Scientist: The target is bL9, a protein of the bacterial large ribosomal subunit. Where does our antibody Fv sit on it?

Target: MKVILLKDVKGLGKKDDVVNASDGYARNYLIPRGLGVEATESSIRQLKEKKRMEEEKKAREKKEAQDLAQRLNSTGVVIKVKAGNDKIFGSVTSKEIAEKLKEQHGIDVDKRKIMLEEPIKYLGTFYVDVWLYPEVTAKLKVVIEGE

Starting design: VH: QVQLQQSDAELVKPGASVKISCKASGYTFTGRAMHWVKQKPEQGLEWIGYINTERGSTKYNEKFKGKATLTADKSSSTAYMQLNSLTSEDSAVYFCKMGRIQYWGQGTTLTVSS VL: DIVMTQSQKFMSTSLGNRVSVTCKASQNVDYELAWFQQKPGQSPKTLIYSAELRGSGVPDRFTGSGSGTDFTLTINNVQSEDLAEYFCQQSESSPRTFGGGTKLEIK

This is the structural model for those sequences.
């Protein structure tokens, strides 16, 4: 009989696969243990709807990330620090950039998603990539000014 | 689309110098680090260093100080690595890599042979 | 220098299986770990940044996990095009260092 797997089953398939199993194996092992359900037109339709809803959720999340990227691309953060000549005292890290994004624009971004190569040690304008979602990266303007 | 195009393979004699180029396109070159990586068969990957494409500042793996010199030309969006005093130990494939983004150049094979 | 150890030099699997490639740092590297895929005769491709963030064009069957010293690249539903060598690299400390690589073979 055809069975929709509810979990990975070694040697048979992965979660959500529709597999062929002997009637005995399905009825006496897979189904009673919650490892699968009989693949009927109704259960196959439910599986397709679940997959459709998952794809719609991913599309929505990606769209939200794209909107945030557009906002970040047009936004900048200004960080004022003590400096001598062009070199600052200390450095500016992803942590400070994340804090200024929240402080100045109310945008929450995990500091590890701010793709800074090295701490910034100079005054000036820098552009830093921000990872938001697979395939979605923003370019954030970071302005380091003297106090 | 982002592309890093490296210069052609080189066959050179011991004691010579070579300059490998890496041209960026489809991507903002300035304000990012250009990294260089050495790969020898059987020995894996070694990080050589990077250049900041905005300020020209460099950071080197100590092992490659004096061997490699990194430069960049903002107007042509091209980074360069010069390797000096070549020996057979310098025979390898050399890659450029733009920042922490996934883009790598295609590699430049250097063969140092007497 | 921070030594990156990939204890499994070779792994063999079948299509559709799940595999895990491990990488251990000699010191805490926080989240500053990347995974690369290199197919024969090609340049490396970045799969994962910051331990868990997938790169552009990377299928979601590739996932990264871990922090500190112990890191894992998991490949679900292995495909024939996954035949490659996989390297980790830390970028927390200079010099940036790579693992020795893990070659994945598909039966």
């Amino acid at each position: 009989m055809k069975v929709i797997l509810l979990k990975d089953v070694k040697g048979l398939g992965k979660k959500d696969d529709v597999v062929n199993a002997s009637d005995g194996y399905a009825r006496n092992y897979l189904i009673p243990r919650g490892l699968g359900v009989e693949a009927t037109e109704s259960s196959i339709r439910q599986l397709k709807e679940k997959k459709r809803m998952e794809e719609e959720k991913k599309a929505r999340e990606k769209k939200e990330a794209q909107d945030l990227a557009q906002r970040l691309n047009s936004t900048g953060v200004v960080i004022k620090v003590k400096a001598g000549n062009d070199k600052i005292f200390g450095s500016v890290t992803s942590k400070e950039i994340a804090e200024k994004l929240k402080e100045q624009h109310g945008i929450d971004v995990d500091k590890r998603k701010i793709m800074l190569e090295e701490p910034i040690k100079y005054l000036g304008t820098f552009y830093v990539d921000v990872w938001l979602y697979p395939e979605v990266t923003a370019k954030l303007k970071v302005v380091i000014e003297g106090e | 689309q982002v592309q890093l195009q490296q210069s052609d393979a080189e066959l050179v004699k011991p004691g010579a110098s070579v300059k490998i180029s890496c041209k960026a396109s489809g991507y903002t070159f300035t304000g990012r680090a250009m990294h260089w990586v050495k790969q020898k068969p059987e020995q894996g990957l070694e990080w050589i260093g990077y250049i900041n494409t905005e300020r020209g500042s460099t950071k080197y793996n100590e092992k490659f100080k004096g061997k490699a010199t990194l430069t960049a030309d903002k107007s042509s969006s091209t980074a360069y690595m010069q390797l000096n005093s070549l020996t057979s130990e310098d025979s390898a494939v050399y890659f450029c890599k733009m920042g922490r983004i996934q883009y790598w150049g295609q590699g430049t094979t250097l063969t140092v042979s007497s | 220098d921070i030594v990156m150890t990939q204890s499994q030099k070779f792994m063999s699997t079948s299509l559709g299986n799940r595999v895990s490639v491990t990488c251990k740092a000699s010191q805490n590297v926080d989240y500053e770990l990347a995974w690369f895929q290199q197919k024969p005769g090609q340049s490396p491709k970045t799969l994962i940044y910051s331990a868990e963030l997938r790169g552009s064009g990377v299928p979601d069957r590739f996932t990264g996990s871990g922090s500190g010293t112990d890191f894992t690249l998991t490949i679900n539903n292995v495909q024939s095009e996954d035949l490659a060598e996989y390297f980790c690299q830390q970028s927390e400390s200079s010099p940036r260092t790579f693992g020795g690589g893990t070659k994945l073979e598909i039966k």

Colleague: On strands and loops beside a basic helical stretch. Numbering is sequential along each chain; H: and L: mark the antibody's heavy and light chains, and unprefixed residues are the target's. Structures and binding effects all come from computation, not experiment.

Scientist: Which binds more strongly, the start or L:Y31W+L:L53I?

Colleague: The start, by far, in prediction. L:Y31 rests against R112, and L:L53 against K113 and W131. The mutant has no reliable pose, so contacts can't explain why.

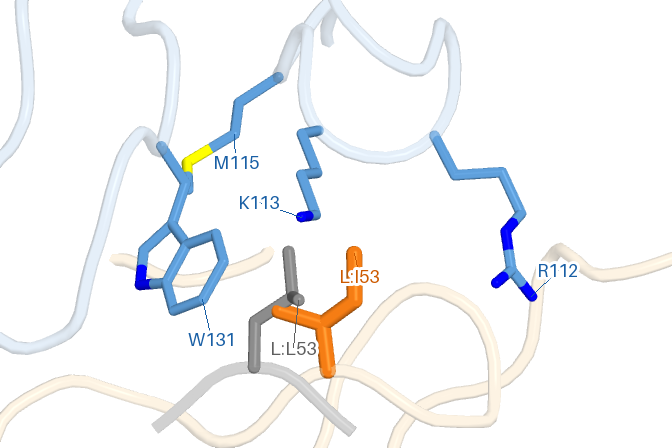
L:L53I near R112, K113, M115 and W131, with the old side chain gray, the new orange and the target blue. The close-ups each come from a single predicted structure, whose polar contacts are dashed; the discussion ignores those that don't recur across predictions.

Scientist: What should H:Y27S+H:G31E+L:L53I+L:S56E do?

Colleague: It is expected to diminish binding. The glutamates reach Y127 and E135, and isoleucine adds R112, but the L:R54 backbone loses its hydrogen bond to W131. That loss may matter, as may putting an acid against E135.

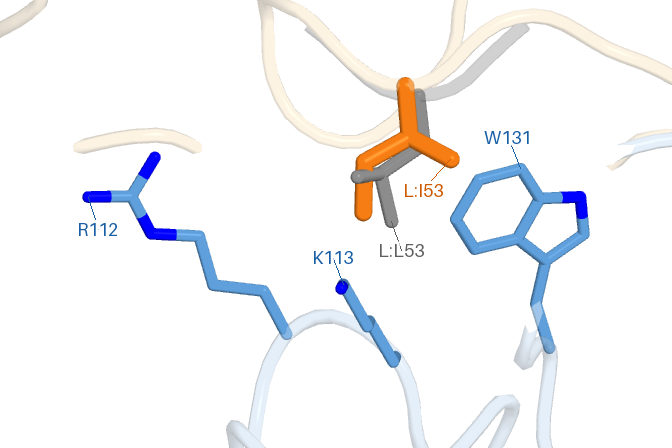
L:L53I near R112, K113 and W131, with the old binder overlaid on the new pose.

Scientist: Does H:R32K+H:K59L+H:G99S+L:S56T leave binding unchanged?

Colleague: No, predicted binding drops. H:K32 keeps the D129 salt bridge but lies near the like-charged K139, and H:L59 cannot bridge to E118. H:S99 hydrogen-bonds to E117, while H:R100 loses its hold on L116 and E117.

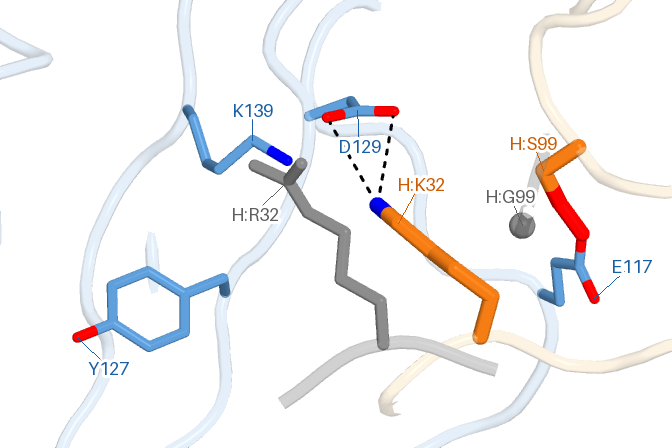
H:R32K and H:G99S with E117, Y127, D129 and K139.

Scientist: How does H:R32K+H:H35K+H:R55I+L:R96N rank?

Colleague: Far below the start in predicted binding, with no trustworthy pose. Originally H:H35 hydrogen-bonds to E117, and L:R96 forms salt bridges with E117 and E118. Disturbing the partners of that acidic loop is a plausible cause.

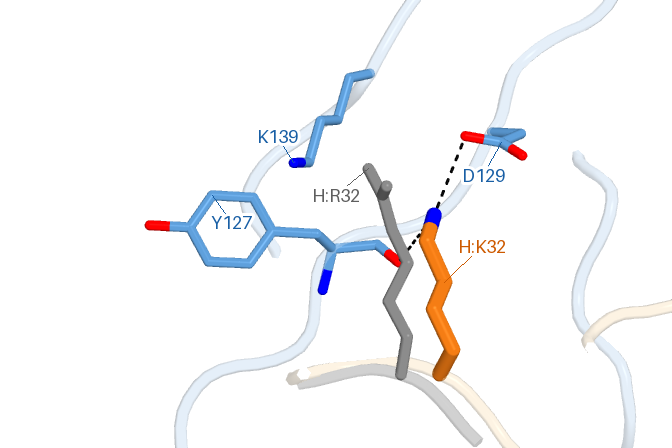
H:R32K near Y127, D129 and K139.

Scientist: And the effect of L:Y31F+L:R54K+L:R96G?

Colleague: Expect much weaker binding. No dependable pose emerges, but glycine cannot supply the charge L:R96 offers the glutamates, and the swaps also touch partners of R112 and W131.

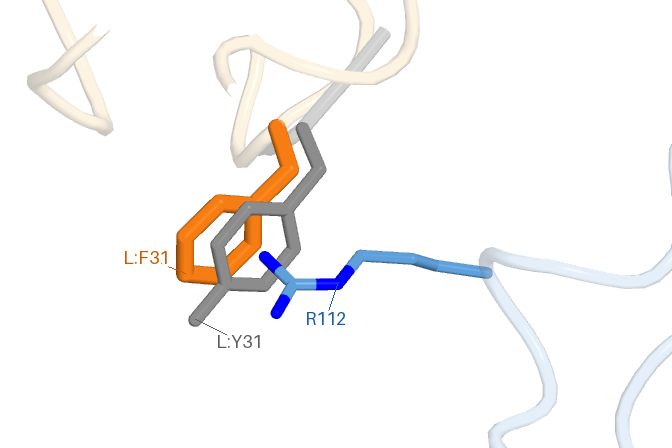
L:Y31F near R112, overlaid on the earlier design's pose.

Scientist: Does binding hold steady with H:I101K+L:Y31P+L:R54F?

Colleague: No, it is predicted to fall sharply. H:I101 lies against D129 and L:Y31 against R112 beforehand. Proline removes the aromatic face and constrains the loop, though the uncertain pose leaves the cause open.

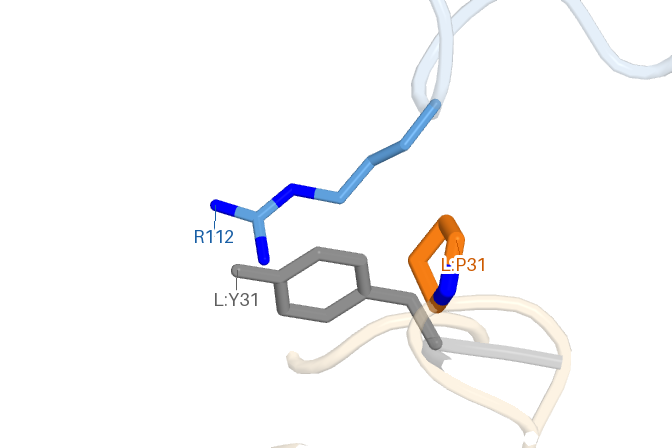
L:Y31P near R112, overlaid on the earlier design's pose.

Scientist: Which is stronger, the start or H:A33V+H:R55I+L:L53H+L:G55S?

Colleague: The start, by a wide computed margin. H:A33 sits against E117, and H:R55 donates a hydrogen bond to the L123 backbone, which isoleucine's side chain cannot do. The new contacts are too uncertain to read.

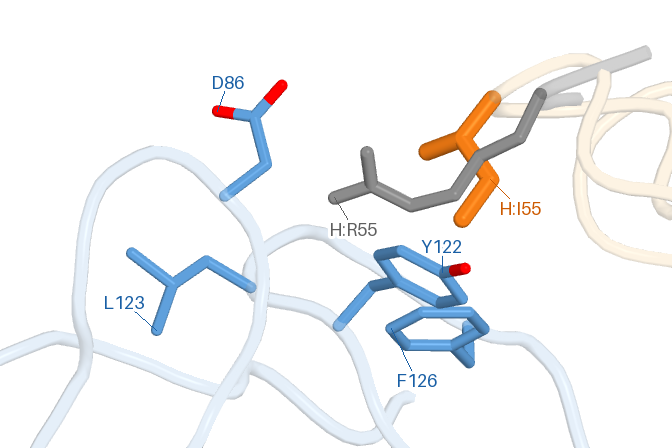
H:R55I near D86, Y122, L123 and F126.

Scientist: What do you expect from H:H35K+H:R100V+L:L53S?

Colleague: A large predicted loss, again without a credible pose. H:H35 and H:R100 engage the M115–E117 stretch, while L:L53 covers W131. Both regions change together, so no swap can be singled out.

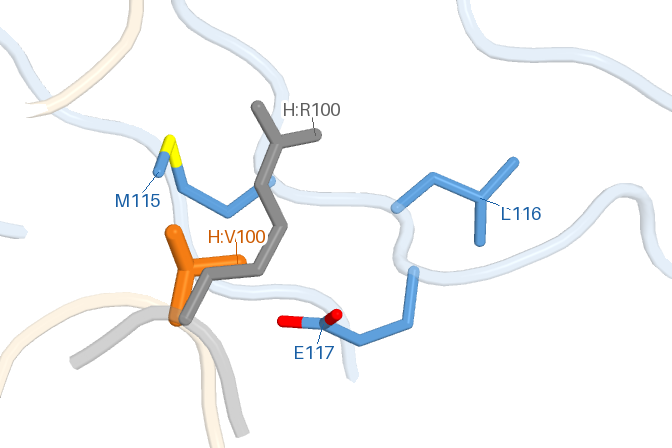
H:R100V near M115, L116 and E117.

Scientist: Does H:T28S+H:A33Y+H:I101L leave binding as it is?

Colleague: No, predicted binding rises, and this becomes the working design. H:S28 gives up the K139 hydrogen bond and H:L101 only grazes D129. H:Y33 puts a broad ring against E117 where alanine offers a methyl, which may explain the gain.

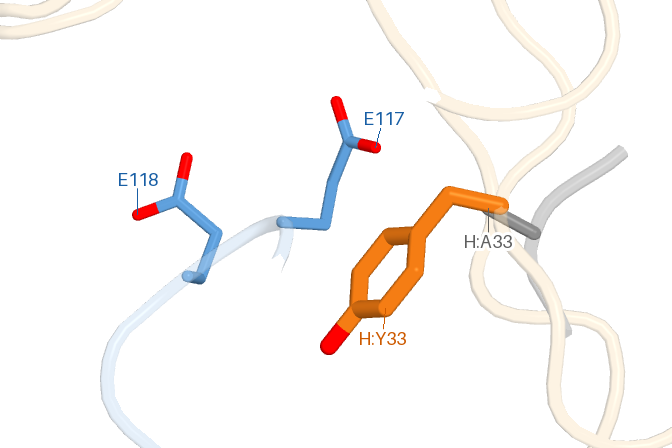
H:A33Y beside E117 and E118.

Scientist: Rank L:R54E+L:R96M against that working design.

Colleague: The working design is predicted to bind more strongly. L:E54 keeps the W131 hydrogen bond, which uses the backbone, and adds P134. Neutral L:M96 loses the salt bridges to E117 and E118, the likelier cost, and H:Y50 leaves E118.

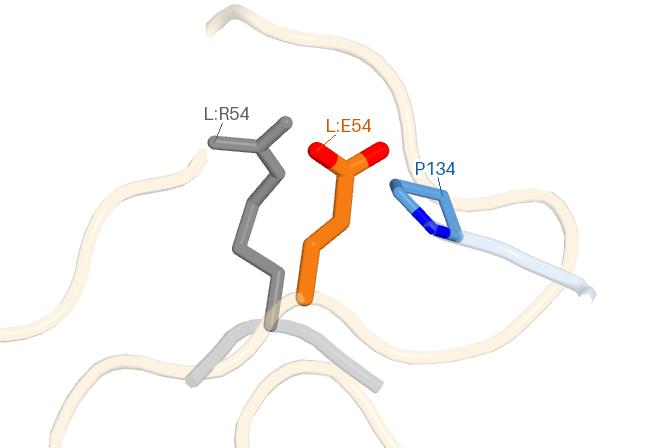
L:R54E beside P134.

Scientist: What is the effect of H:G31W+H:Y33S+L:Y31H+L:Y49H?

Colleague: Binding is expected to weaken. The histidines preserve the tyrosines' contacts with R112, M115 and W131, H:W31 meets K139, and H:S33 hydrogen-bonds to E117. But L:R96 loses its E118 salt bridge, and smaller side chains may cover less surface.

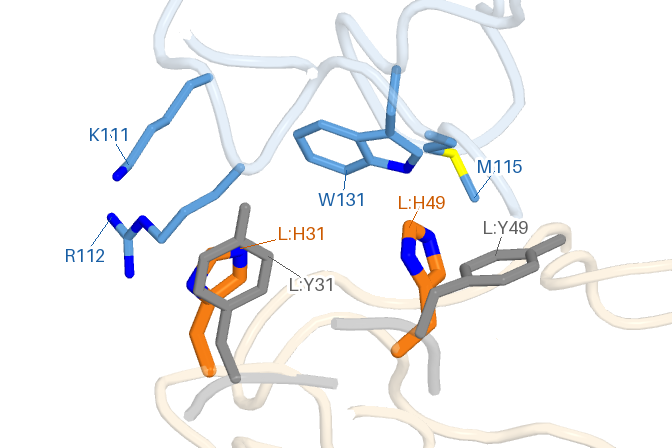
L:Y49H and L:Y31H with K111, R112, M115 and W131.

Scientist: Is binding the same with H:G31D+H:Y50N?

Colleague: No, it goes up in the prediction, so both swaps carry forward. Where glycine hardly reaches Y127, H:D31 packs against it and forms a salt bridge with K139, probably the main benefit. H:N50 lets go of E118, which H:Y33 picks up, and L:Y49 slips off W131.

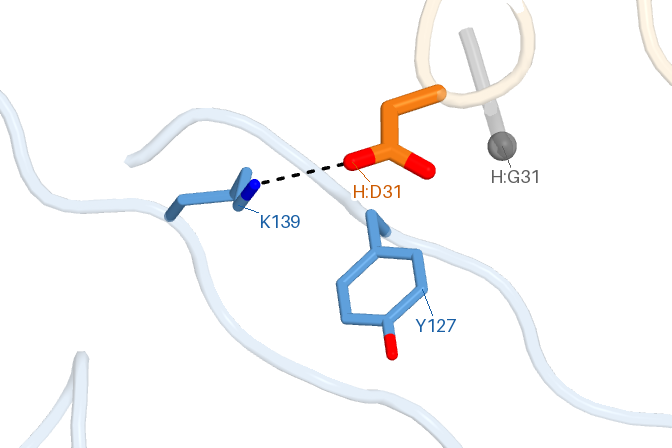
H:G31D with Y127 and K139.

Scientist: How does H:Y33N+L:L53M+L:R54L+L:G55Y compare?

Colleague: The working design appears far stronger in the model. H:N33 hydrogen-bonds to both glutamates but no longer packs against E118. L:M53 and L:L54 keep the old contacts, while L:Y55 finds no partner. H:D31 leaves Y127 and L:R96 loses its bond to the E117 backbone, so the new hydrogen bonding seems poor compensation.

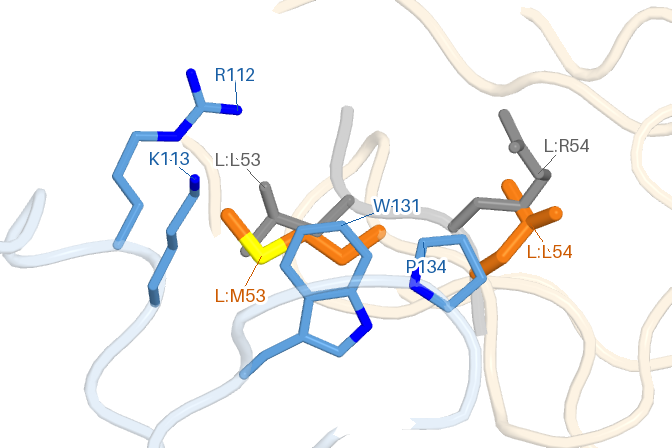
L:L53M and L:R54L with R112, K113, W131 and P134.

Scientist: What should H:Y33S+L:Y49V+L:L53I do?

Colleague: It is expected to diminish binding greatly. H:S33 hydrogen-bonds to E117 but abandons E118. L:V49 and L:I53 both touch M115, yet the L:R54 bond to W131 disappears, as in the earlier L:L53I mutant with a readable pose. Perhaps branching near the backbone shifts this loop.

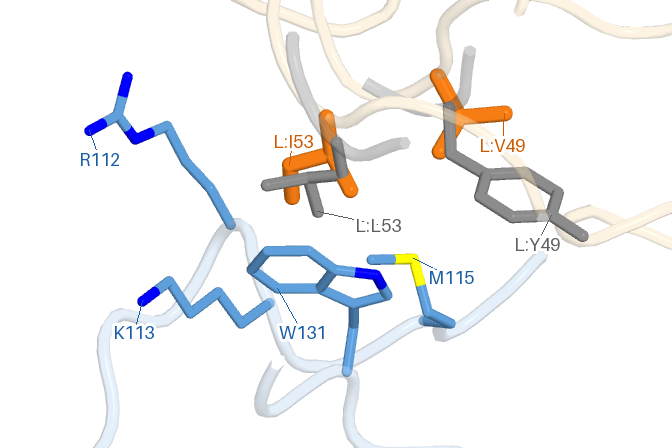
L:L53I and L:Y49V with R112, K113, M115 and W131.

Scientist: Does H:N50Y+H:N52W+H:R100P+L:L33V leave binding unchanged?

Colleague: No, computed binding improves, making it the working design. The restored H:Y50 packs against E118 and hydrogen-bonds to it. H:W52 reaches Y122 and F126, where asparagine makes no lasting contact. H:P100 keeps M115 but surrenders the hydrogen bonds to L116 and E117, and L:V33 stays off the target. The added aromatic packing plausibly outweighs those losses.

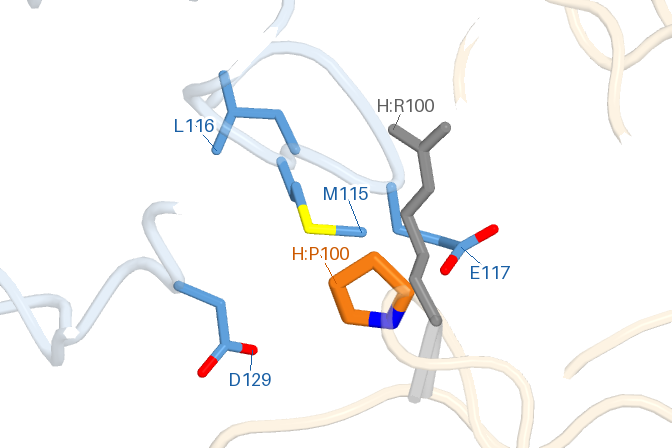
H:R100P with M115, L116, E117 and D129.

Scientist: Which binds better, that design or L:L53G+L:R54P+L:S56Q?

Colleague: The working design, by prediction. L:G53 loses R112 and K113 and scarcely meets W131. L:P54 packs against W131 but lacks a backbone NH, and the hydrogen bond goes. L:Q56 only brushes E135, where serine sits snugly.

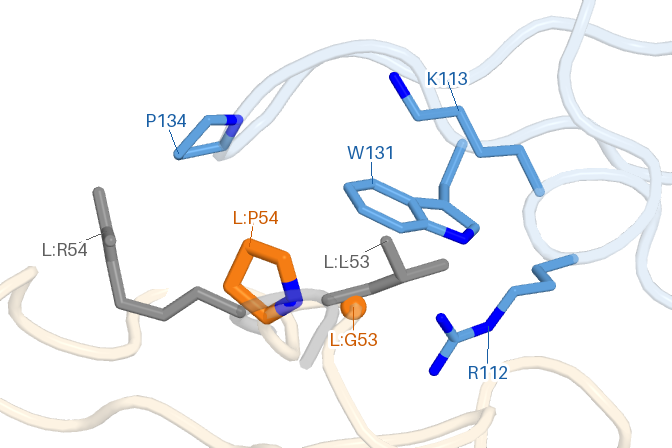
L:R54P and L:L53G with R112, K113, W131 and P134.

Scientist: Which design is best overall?

Colleague: The one carrying H:T28S+H:G31D+H:A33Y+H:N52W+H:R100P+H:I101L+L:L33V. It has a confidently modelled interface and is predicted to bind far better than the start.

Final design: VH: QVQLQQSDAELVKPGASVKISCKASGYSFTDRYMHWVKQKPEQGLEWIGYIWTERGSTKYNEKFKGKATLTADKSSSTAYMQLNSLTSEDSAVYFCKMGPLQYWGQGTTLTVSS VL: DIVMTQSQKFMSTSLGNRVSVTCKASQNVDYEVAWFQQKPGQSPKTLIYSAELRGSGVPDRFTGSGSGTDFTLTINNVQSEDLAEYFCQQSESSPRTFGGGTKLEIK

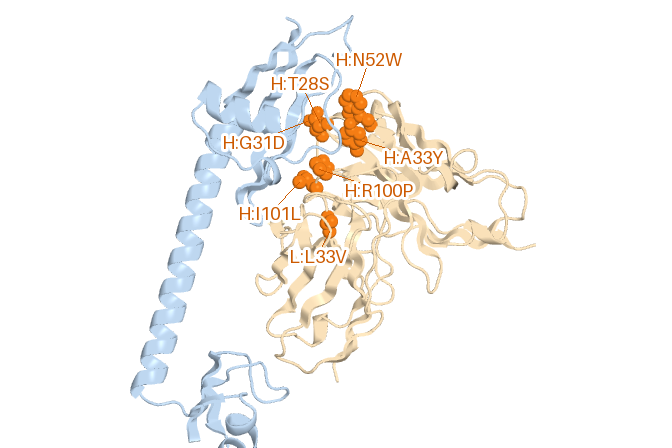
The whole final complex, with the target pale blue, the binder pale orange and side chains that differ from the start as orange spheres.

Scientist: So what does this target want from a binder?

Colleague: The predictions favor surrounding E117 and E118 with positive charge at L:R96 and H:K59, a hydrogen bond from H:H35, and tyrosines at H:Y33 and H:Y50, though the latter can be spared. They favor a small acid at H:D31 facing K139, a base at H:R32 facing D129, and a large aromatic at H:W52 against Y122 and F126. H:P100 shows that arginine isn't essential beside M115.

On the light chain, they favor L:Y31 and the acidic L:E52 at R112, L:Y49 and L:L53 over W131, and the backbone hydrogen bond from L:R54. They disfavor removing the L:R96 charge, shrinking H:Y33, or replacing L:Y31 or L:L53. Every mutant combines swaps, so each single-position preference remains an inference.